# Reading an Antibody Interface on a Head-Tail Adaptor Protein

The target is a head-tail adaptor protein from Sphingomonadales, possibly shown as a single domain; proteins of this family help join a phage's head to its tail. The site combines a strand running from Thr32 to Tyr38, a helical patch at Thr69, Leu70 and Ser73, and nearby loops containing Lys16, Ala67 and Asn68. Charged Arg6, Arg66 and Glu36 sit beside greasy Leu9 and Ile34.

The binder is an antibody Fv with a heavy and a light chain, each numbered sequentially. Every structure and outcome here is computed; none is a laboratory measurement.

Target sequence: MKAGPRDDLITFQRYKQTENSFGEPEDADEPTAIGEAYAEVIYGKGSERREAAKESAKVPATFRVRANTLTRSIRTGDQIAFDGAVWDIESNVPLDRDGREITATRLS

Starting design: VH: EVQLVESGGGLVQPGRSLTLSCGASGFTFSDAAMHWVRQAPGKGLEWVSGIDDTSDLIGYADSVKGRFIISRDNAKNSLYLHMRSLTAEDTALYYCAKEEGPYGITITPLQYWGQGTLVTVSS VL: QSVLTQPPSVSAAPGQKVAISCSGSTSISSNVDVSWYQQFPGTAPKLLLYDNKPASSGIPDRFSGSKSGTSATLGITGLQTGDEAVYFCSTYDFSLRQGLFGGGTKLTVL

Predicted complex (target, then binder):
Amino acid sequence: MKAGPRDDLITFQRYKQTENSFGEPEDADEPTAIGEAYAEVIYGKGSERREAAKESAKVPATFRVRANTLTRSIRTGDQIAFDGAVWDIESNVPLDRDGREITATRLS
Amino acid sequence: EVQLVESGGGLVQPGRSLTLSCGASGFTFSDAAMHWVRQAPGKGLEWVSGIDDTSDLIGYADSVKGRFIISRDNAKNSLYLHMRSLTAEDTALYYCAKEEGPYGITITPLQYWGQGTLVTVSS
Amino acid sequence: QSVLTQPPSVSAAPGQKVAISCSGSTSISSNVDVSWYQQFPGTAPKLLLYDNKPASSGIPDRFSGSKSGTSATLGITGLQTGDEAVYFCSTYDFSLRQGLFGGGTKLTVL
Repeated sequence: MKAGPRDDLITFQRYKQTENSFGEPEDADEPTAIGEAYAEVIYGKGSERREAAKESAKVPATFRVRANTLTRSIRTGDQIAFDGAVWDIESNVPLDRDGREITATRLS
Repeated sequence: EVQLVESGGGLVQPGRSLTLSCGASGFTFSDAAMHWVRQAPGKGLEWVSGIDDTSDLIGYADSVKGRFIISRDNAKNSLYLHMRSLTAEDTALYYCAKEEGPYGITITPLQYWGQGTLVTVSS
Repeated sequence: QSVLTQPPSVSAAPGQKVAISCSGSTSISSNVDVSWYQQFPGTAPKLLLYDNKPASSGIPDRFSGSKSGTSATLGITGLQTGDEAVYFCSTYDFSLRQGLFGGGTKLTVL
């Protein structure tokens, strides 16, 4: 059974492609916010996963959001800003008929 | 060709309610975030409200919170603004506007605008 | 309460250049786009710039934008009398979940 409604507001952000001084594509130095969503945030579970995360200096989480044009567009290379931290997005898969399940790892 | 046609404006007394409609065509309405923006006579633009494609994320300007409700009917390609407790400060030309791009409300620009529907709140 | 501040008016002669500022200490940052709109009397606003670049191929590249700190700037070079209009900046305040417009700047081309 799901916990209560999606009640955490998260921000998606993306590195835009710019040009260097030679006219070649490169990612911008800073990401741009591309939208927001309400999410159910689920941290990793089990002692083995917590121990693995500590060894890698990473904190995994799962973000469950409503499926819409924005949340379907999210891909690896995008990030979540949430809880004062930045999270690297690792996957985005369907959840039921109307949701997305996005996995991410906290950088700091 | 993208078209946005607002309707439902008119003269209304303070304290009353009014519902604005915006009929949309020329694009997949159910994929687009939509906004209401108003402009009082001789004044600047004021963002009023926005709604994402699934009505999941909704925002309101402080001046209208608790009095106005944005909604949409994707089957009818229609956007609505239900306005309650109207005051003279709500007198304005109300524009329906479409975000450009696939993202939800907020950071994509408003590429397409209707011509507006005039709301006059006067006793 | 978030506010985007623009000068009420600017003016310059044909052929010259102007800069129109937009300041928003809590609402403009490195990670948020600013859009600019042009409005002629009696018409709906037209999207002019976003992401510091012309919004469409029909907009001359003499219109340009920049952002620094909590400010954004619309630059117009090679002014023409047809550029006389009101210009609005706009952004989104993520902390309030609100769109914002500046107060508008009336450009007069003398």

The starting design is the first reference. Each candidate changes the current reference and replaces it only if predicted to be better.

## Heavy L57D / light S30Y / light R97M

How do heavy L57D, light S30Y and light R97M together affect the predicted favourability of binding?

Prediction: It goes down, by a large margin, and the reference stays. In the reference, heavy Leu57 (CDR-H2) packs against target Glu36 and Tyr38, light Ser30 (CDR-L1) lies near Glu30 and Pro31, and light Arg97 (CDR-L3) packs on Leu9. The candidate has no pose the model trusts, so its new contacts cannot be read. Asp57 would put a negative charge near Glu36, a plausible problem, but the three changes are not separated.

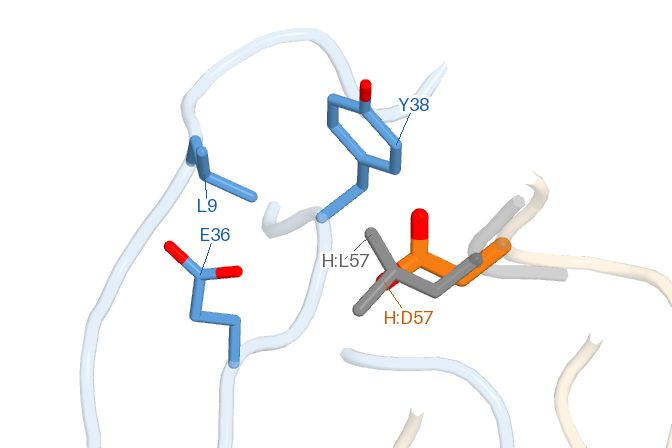
Heavy L57D laid onto the earlier design's pose, with the old side chain gray, the new one orange, and target Leu9, Glu36 and Tyr38 blue. Only one of the repeated predictions is pictured each time, with dashes for its possible hydrogen bonds; a bond that most other predictions lack is treated as absent in the text.

## Heavy D53S / light N31R / light F94W

Do heavy D53S, light N31R and light F94W make the binder bind the target better?

Prediction: No, it is expected to bind worse, and the reference stays. Heavy Asp53 (CDR-H2) hydrogen-bonds to target Thr69; Ser53 loses those bonds and only grazes Asn68. Light Arg31 (CDR-L1) keeps the backbone pairing with Ala33 that Asn31 made. Light Trp94 (CDR-L3) gives up Thr11 but still covers Ala33 and Glu36, adding Ile34 and Gly35. The lost Thr69 bonds may explain the drop, though the changes come as a set.

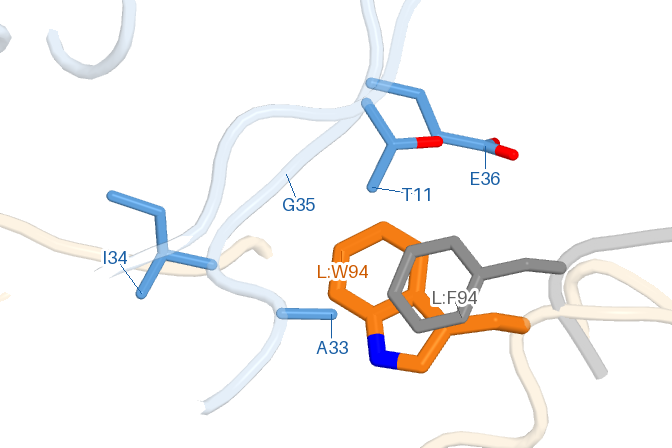
Light F94W beside target Thr11, Ala33, Ile34, Gly35 and Glu36.

## Heavy T54V

Does heavy T54V strengthen or weaken the modelled complex?

Prediction: It strengthens it, and Val54 joins the reference. Thr54, in CDR-H2, hydrogen-bonds to target Asn68 and packs on it. Val54 cannot make that side-chain bond, but packs on both Arg66 and Asn68. Nearby, heavy Asp56 gains a salt bridge with Arg6. The likely reason is that a small nonpolar side chain suits this spot better than a polar one.

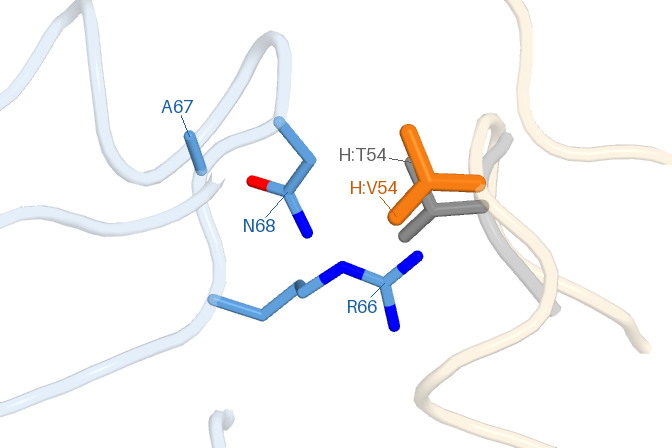
Heavy T54V beside target Arg66, Ala67 and Asn68.

## Light V32T / light F94Y / light Q98E

Should we expect light V32T, light F94Y and light Q98E to leave predicted binding intact, or change it?

Prediction: They change it, for the better, and all three are carried forward. Light Tyr94 keeps Phe94's packing on target Thr11, Ala33, Gly35 and Glu36. In CDR-L1, Val32 has no lasting contact, while Thr32 lightly meets the target's own Thr32. Position 98, in CDR-L3, has no steady contact before or after. Light Arg97 also gains a salt bridge with Glu36. Tyrosine's added polarity may help at this mixed surface, but this candidate alone cannot assign the credit.

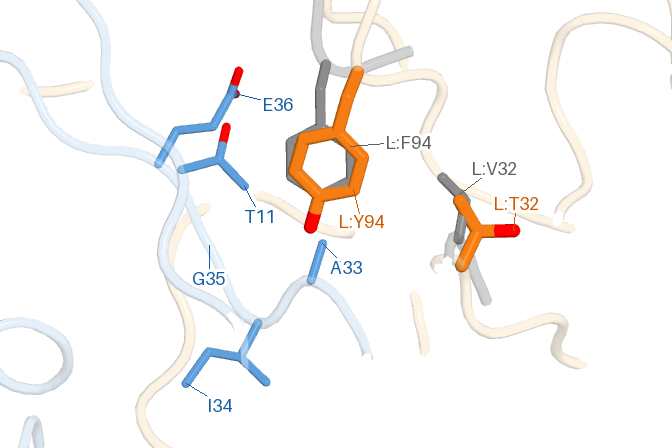
Light F94Y and light V32T, with target Thr11, Ala33, Ile34, Gly35 and Glu36.

## Heavy V54L / light S30Y

Consider heavy V54L with light S30Y. Does the pair raise, lower or preserve predicted binding?

Prediction: It lowers it, by a large margin, so Val54 and Ser30 remain. Leu54 still packs on target Arg66 and Asn68, as Val54 does. Light Ser30 hydrogen-bonds to Glu30, whereas Tyr30 packs on Glu30 and Pro31 instead. Heavy Asp52 loses its bond to Asn68, and heavy Asp56 trades its Arg6 salt bridge for one with Arg66. Both new side chains are bulkier, which may disturb the fit, but the contacts do not fully account for so large a fall.

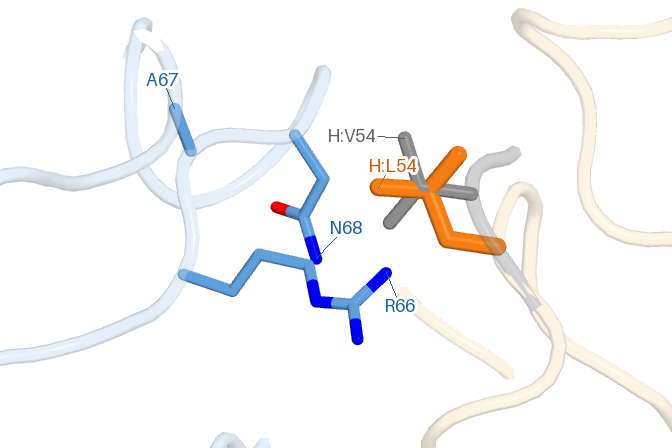
Heavy V54L beside target Arg66, Ala67 and Asn68.

## Light Y94F

How does light Y94F affect the predicted favourability of binding?

Prediction: It goes down, and Tyr94 stays in the reference. This single change removes only the hydroxyl. Phe94 still packs on target Thr11, Ala33 and Glu36 but loses Gly35, and heavy Pro102 no longer packs on Ser73. Since the aromatic ring is retained, the hydroxyl's polarity probably matters here.

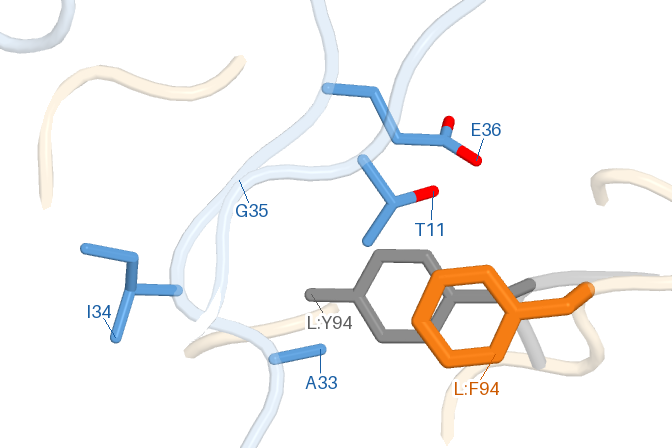
Light Y94F beside target Thr11, Ala33, Ile34, Gly35 and Glu36.

## Heavy E99Q / heavy P109Y

Do heavy E99Q and heavy P109Y make the binder bind the target better?

Prediction: Yes, binding is expected to go up, and both changes enter the reference. They sit in CDR-H3, where neither original residue has a steady target contact. Gln99 still has none, and Tyr109 just reaches Lys16. Elsewhere, heavy Gly104 gains a backbone pairing with Ile34, while heavy Pro102's backbone bond to Leu70 and light Tyr92's bond to Glu36 disappear. These mixed contacts do not clearly explain the gain or divide it between the changes.

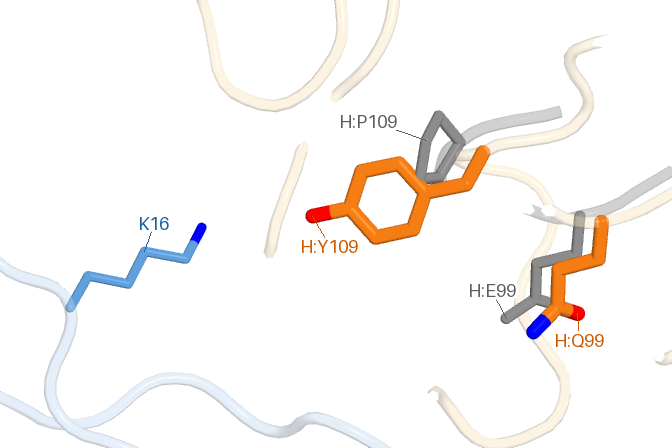
Heavy P109Y and heavy E99Q, with target Lys16.

## Light D51N

Does light D51N strengthen or weaken the modelled complex?

Prediction: It does neither, to any clear degree, and Asp51 stays. In CDR-L2, Asp51 packs on target Lys16 and forms a salt bridge with it. Uncharged Asn51 loses that bridge and merely brushes the lysine. Light Asp33 also pairs with Lys16 in the reference, which may be why losing one negative charge costs little.

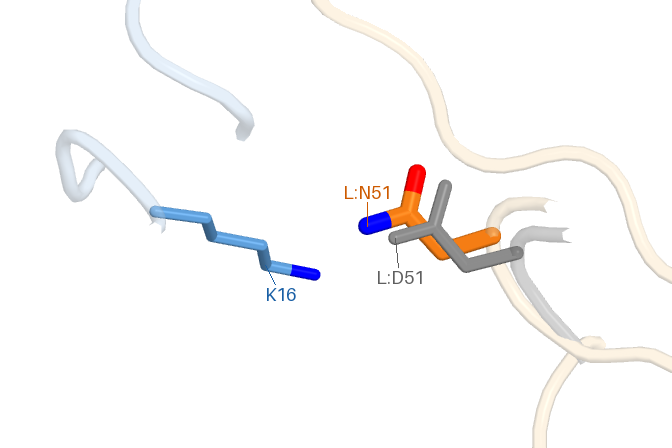
Light D51N beside target Lys16.

## Heavy D56S / heavy G104R

Should we expect heavy D56S and heavy G104R to leave predicted binding intact, or change it?

Prediction: They change it, for the worse and by a large margin, so neither is kept. Heavy Asp56 (CDR-H2) bridges to target Arg6 and packs on Arg66; heavy Gly104 (CDR-H3) pairs through its backbone with Ile34. The candidate yields no reliable pose. Ser56 lacks the charge that attracts arginine, and Arg104 puts a large side chain where there was none. Either could hurt, and the pair does not show which does.

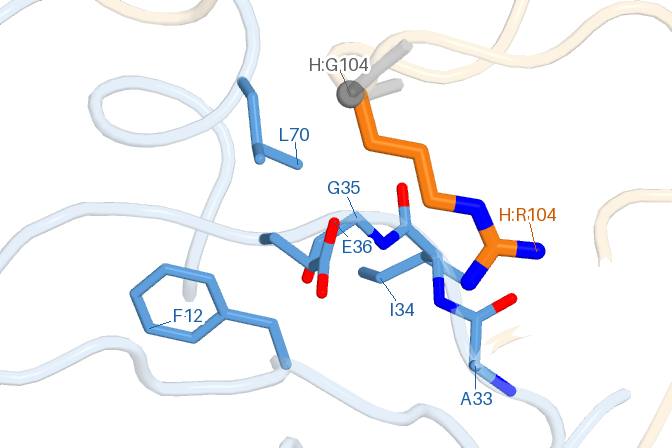
Heavy G104R laid onto the earlier design's pose, with target Phe12, Ala33, Ile34, Gly35, Glu36 and Leu70.

## Light Y94T / light R97F

Consider light Y94T with light R97F. Does the pair raise, lower or preserve predicted binding?

Prediction: It lowers it, and the reference stands. Tyr94 packs across target Thr11, Ala33, Gly35 and Glu36; Thr94 contacts only Glu36, by packing and a hydrogen bond. Arg97 packs on Leu9, bridges to Glu36 and bonds to Tyr38; Phe97 keeps only Leu9. Losing both an aromatic ring and a positive charge likely costs something, in unknown shares.

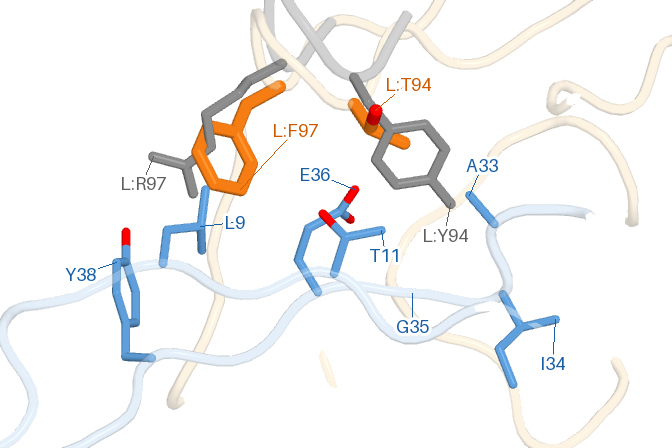
Light Y94T and light R97F, with target Leu9, Thr11, Ala33, Ile34, Gly35, Glu36 and Tyr38.

## Heavy D52E / light T32R / light R97S

How do heavy D52E, light T32R and light R97S affect the predicted favourability of binding?

Prediction: It goes down, by a large margin, and none is adopted. Heavy Glu52 (CDR-H2) keeps Asp52's hydrogen bond to target Asn68, and light Arg32 touches Thr32 as lightly as Thr32 did. Light Ser97 retains only a hydrogen bond to Glu36, losing the salt bridge and the contacts with Leu9 and Tyr38. The whole pose also shifts. Arg97's missing charge and reach are a reasonable suspect, not an isolated cause.

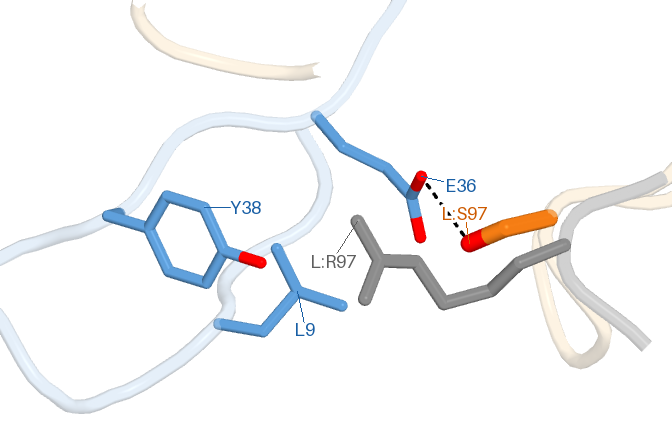
Light R97S beside target Leu9, Glu36 and Tyr38.

## Heavy P102R / light Y94F

Do heavy P102R and light Y94F make the binder bind the target better?

Prediction: No, binding is expected to stay about the same, so the reference does not move. In CDR-H3, Arg102 packs on target Thr69 and Ser73 just as Pro102 does. Light Phe94 keeps Ala33, Gly35 and Glu36 but loses Thr11. Y94F looks harmful alone, so Arg102 may offset it, though the contacts do not show how.

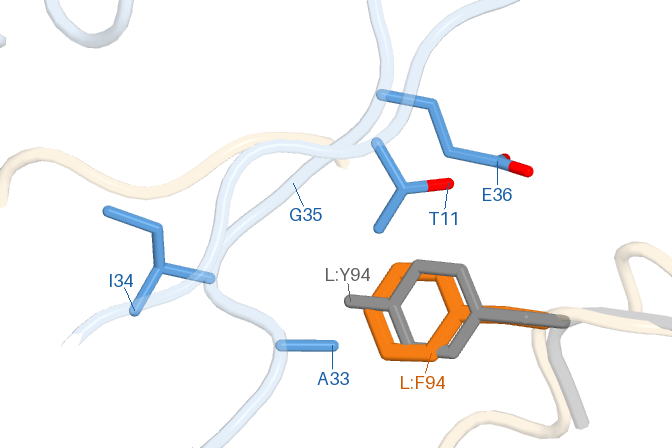
Light Y94F, from the candidate that also carries heavy P102R, beside target Thr11, Ala33, Ile34, Gly35 and Glu36.

## Heavy D53L

Does heavy D53L strengthen or weaken the modelled complex?

Prediction: It weakens it, by a large margin, and Asp53 stays. Asp53 packs on target Asn68 and hydrogen-bonds to both the backbone and side chain of Thr69. Leu53 gives no dependable pose. Its nonpolar side chain cannot form those bonds, the likely reason for this single change's cost.

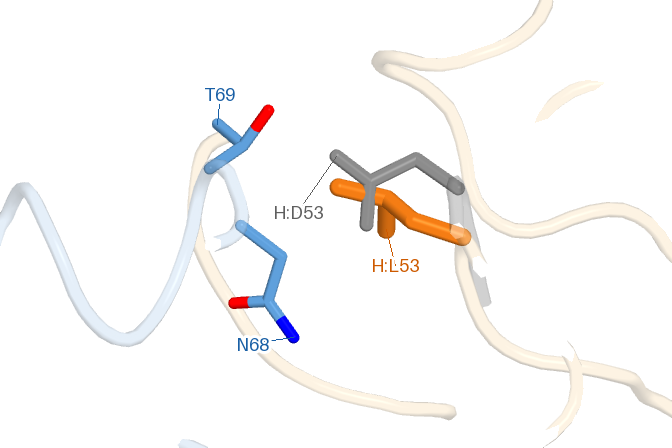
Heavy D53L beside target Asn68 and Thr69.

## Heavy D53Q / light T32V

Should we expect heavy D53Q and light T32V to leave predicted binding intact, or change it?

Prediction: They change it, for the worse and by a large margin, so the reference is retained. Asp53 makes the Thr69 bonds just described, and light Thr32 only skims the target's Thr32. Again the model commits to no pose. Gln53 is polar but longer and uncharged, so it may not replace aspartate; the share due to Val32 is unknown.

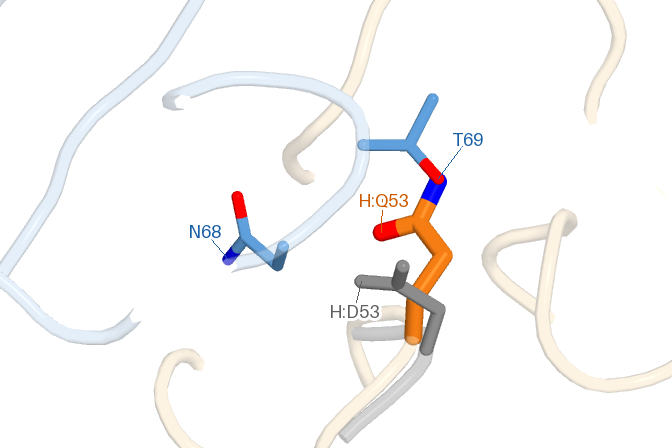
Heavy D53Q laid onto the earlier design's pose, with target Asn68 and Thr69.

## The final design

The overall best is the reference carrying heavy T54V, E99Q and P109Y with light V32T, F94Y and Q98E. It is predicted to be far better than the starting design, with a confidently modelled interface.

Final design: VH: EVQLVESGGGLVQPGRSLTLSCGASGFTFSDAAMHWVRQAPGKGLEWVSGIDDVSDLIGYADSVKGRFIISRDNAKNSLYLHMRSLTAEDTALYYCAKQEGPYGITITYLQYWGQGTLVTVSS VL: QSVLTQPPSVSAAPGQKVAISCSGSTSISSNTDVSWYQQFPGTAPKLLLYDNKPASSGIPDRFSGSKSGTSATLGITGLQTGDEAVYFCSTYDYSLREGLFGGGTKLTVL

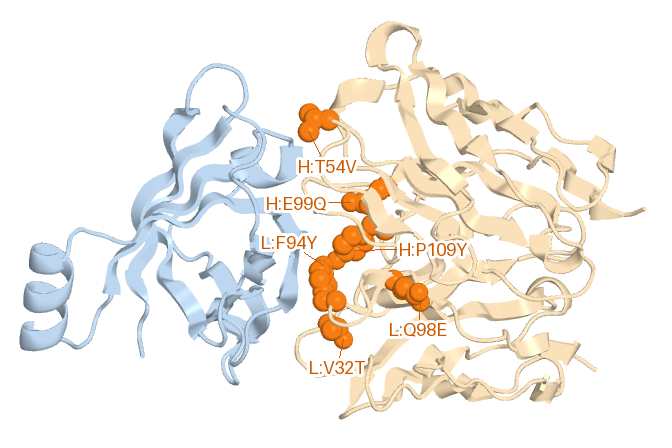
The whole final complex, with the target pale blue, the binder pale orange, and side chains that differ from the start shown as orange spheres.

## What this target wants from a binder

The predictions favor an aspartate at heavy 53, facing Thr69 and Asn68: leucine fails alone, and serine and glutamine fail in combinations. Next to it, heavy 54 favors small, nonpolar valine over threonine; leucine is doubtful, having been tried only with another change.

At light 94, the predictions favor a tyrosine against the strand. Phenylalanine alone is worse, though it breaks even alongside heavy P102R. Light 97 appears to want arginine, which can reach Leu9, Glu36 and Tyr38; every replacement loses ground, but always in company.

Negative charge also makes sense at heavy 56, near Arg6 and Arg66, and at light 33, near Lys16. At light 51 it seems dispensable. Heavy Leu57 and Gly104 are best left alone, since the candidates altering them fare badly, though never in isolation. Above all, avoid giving up the Thr69 bonds at heavy 53 for a greasy side chain.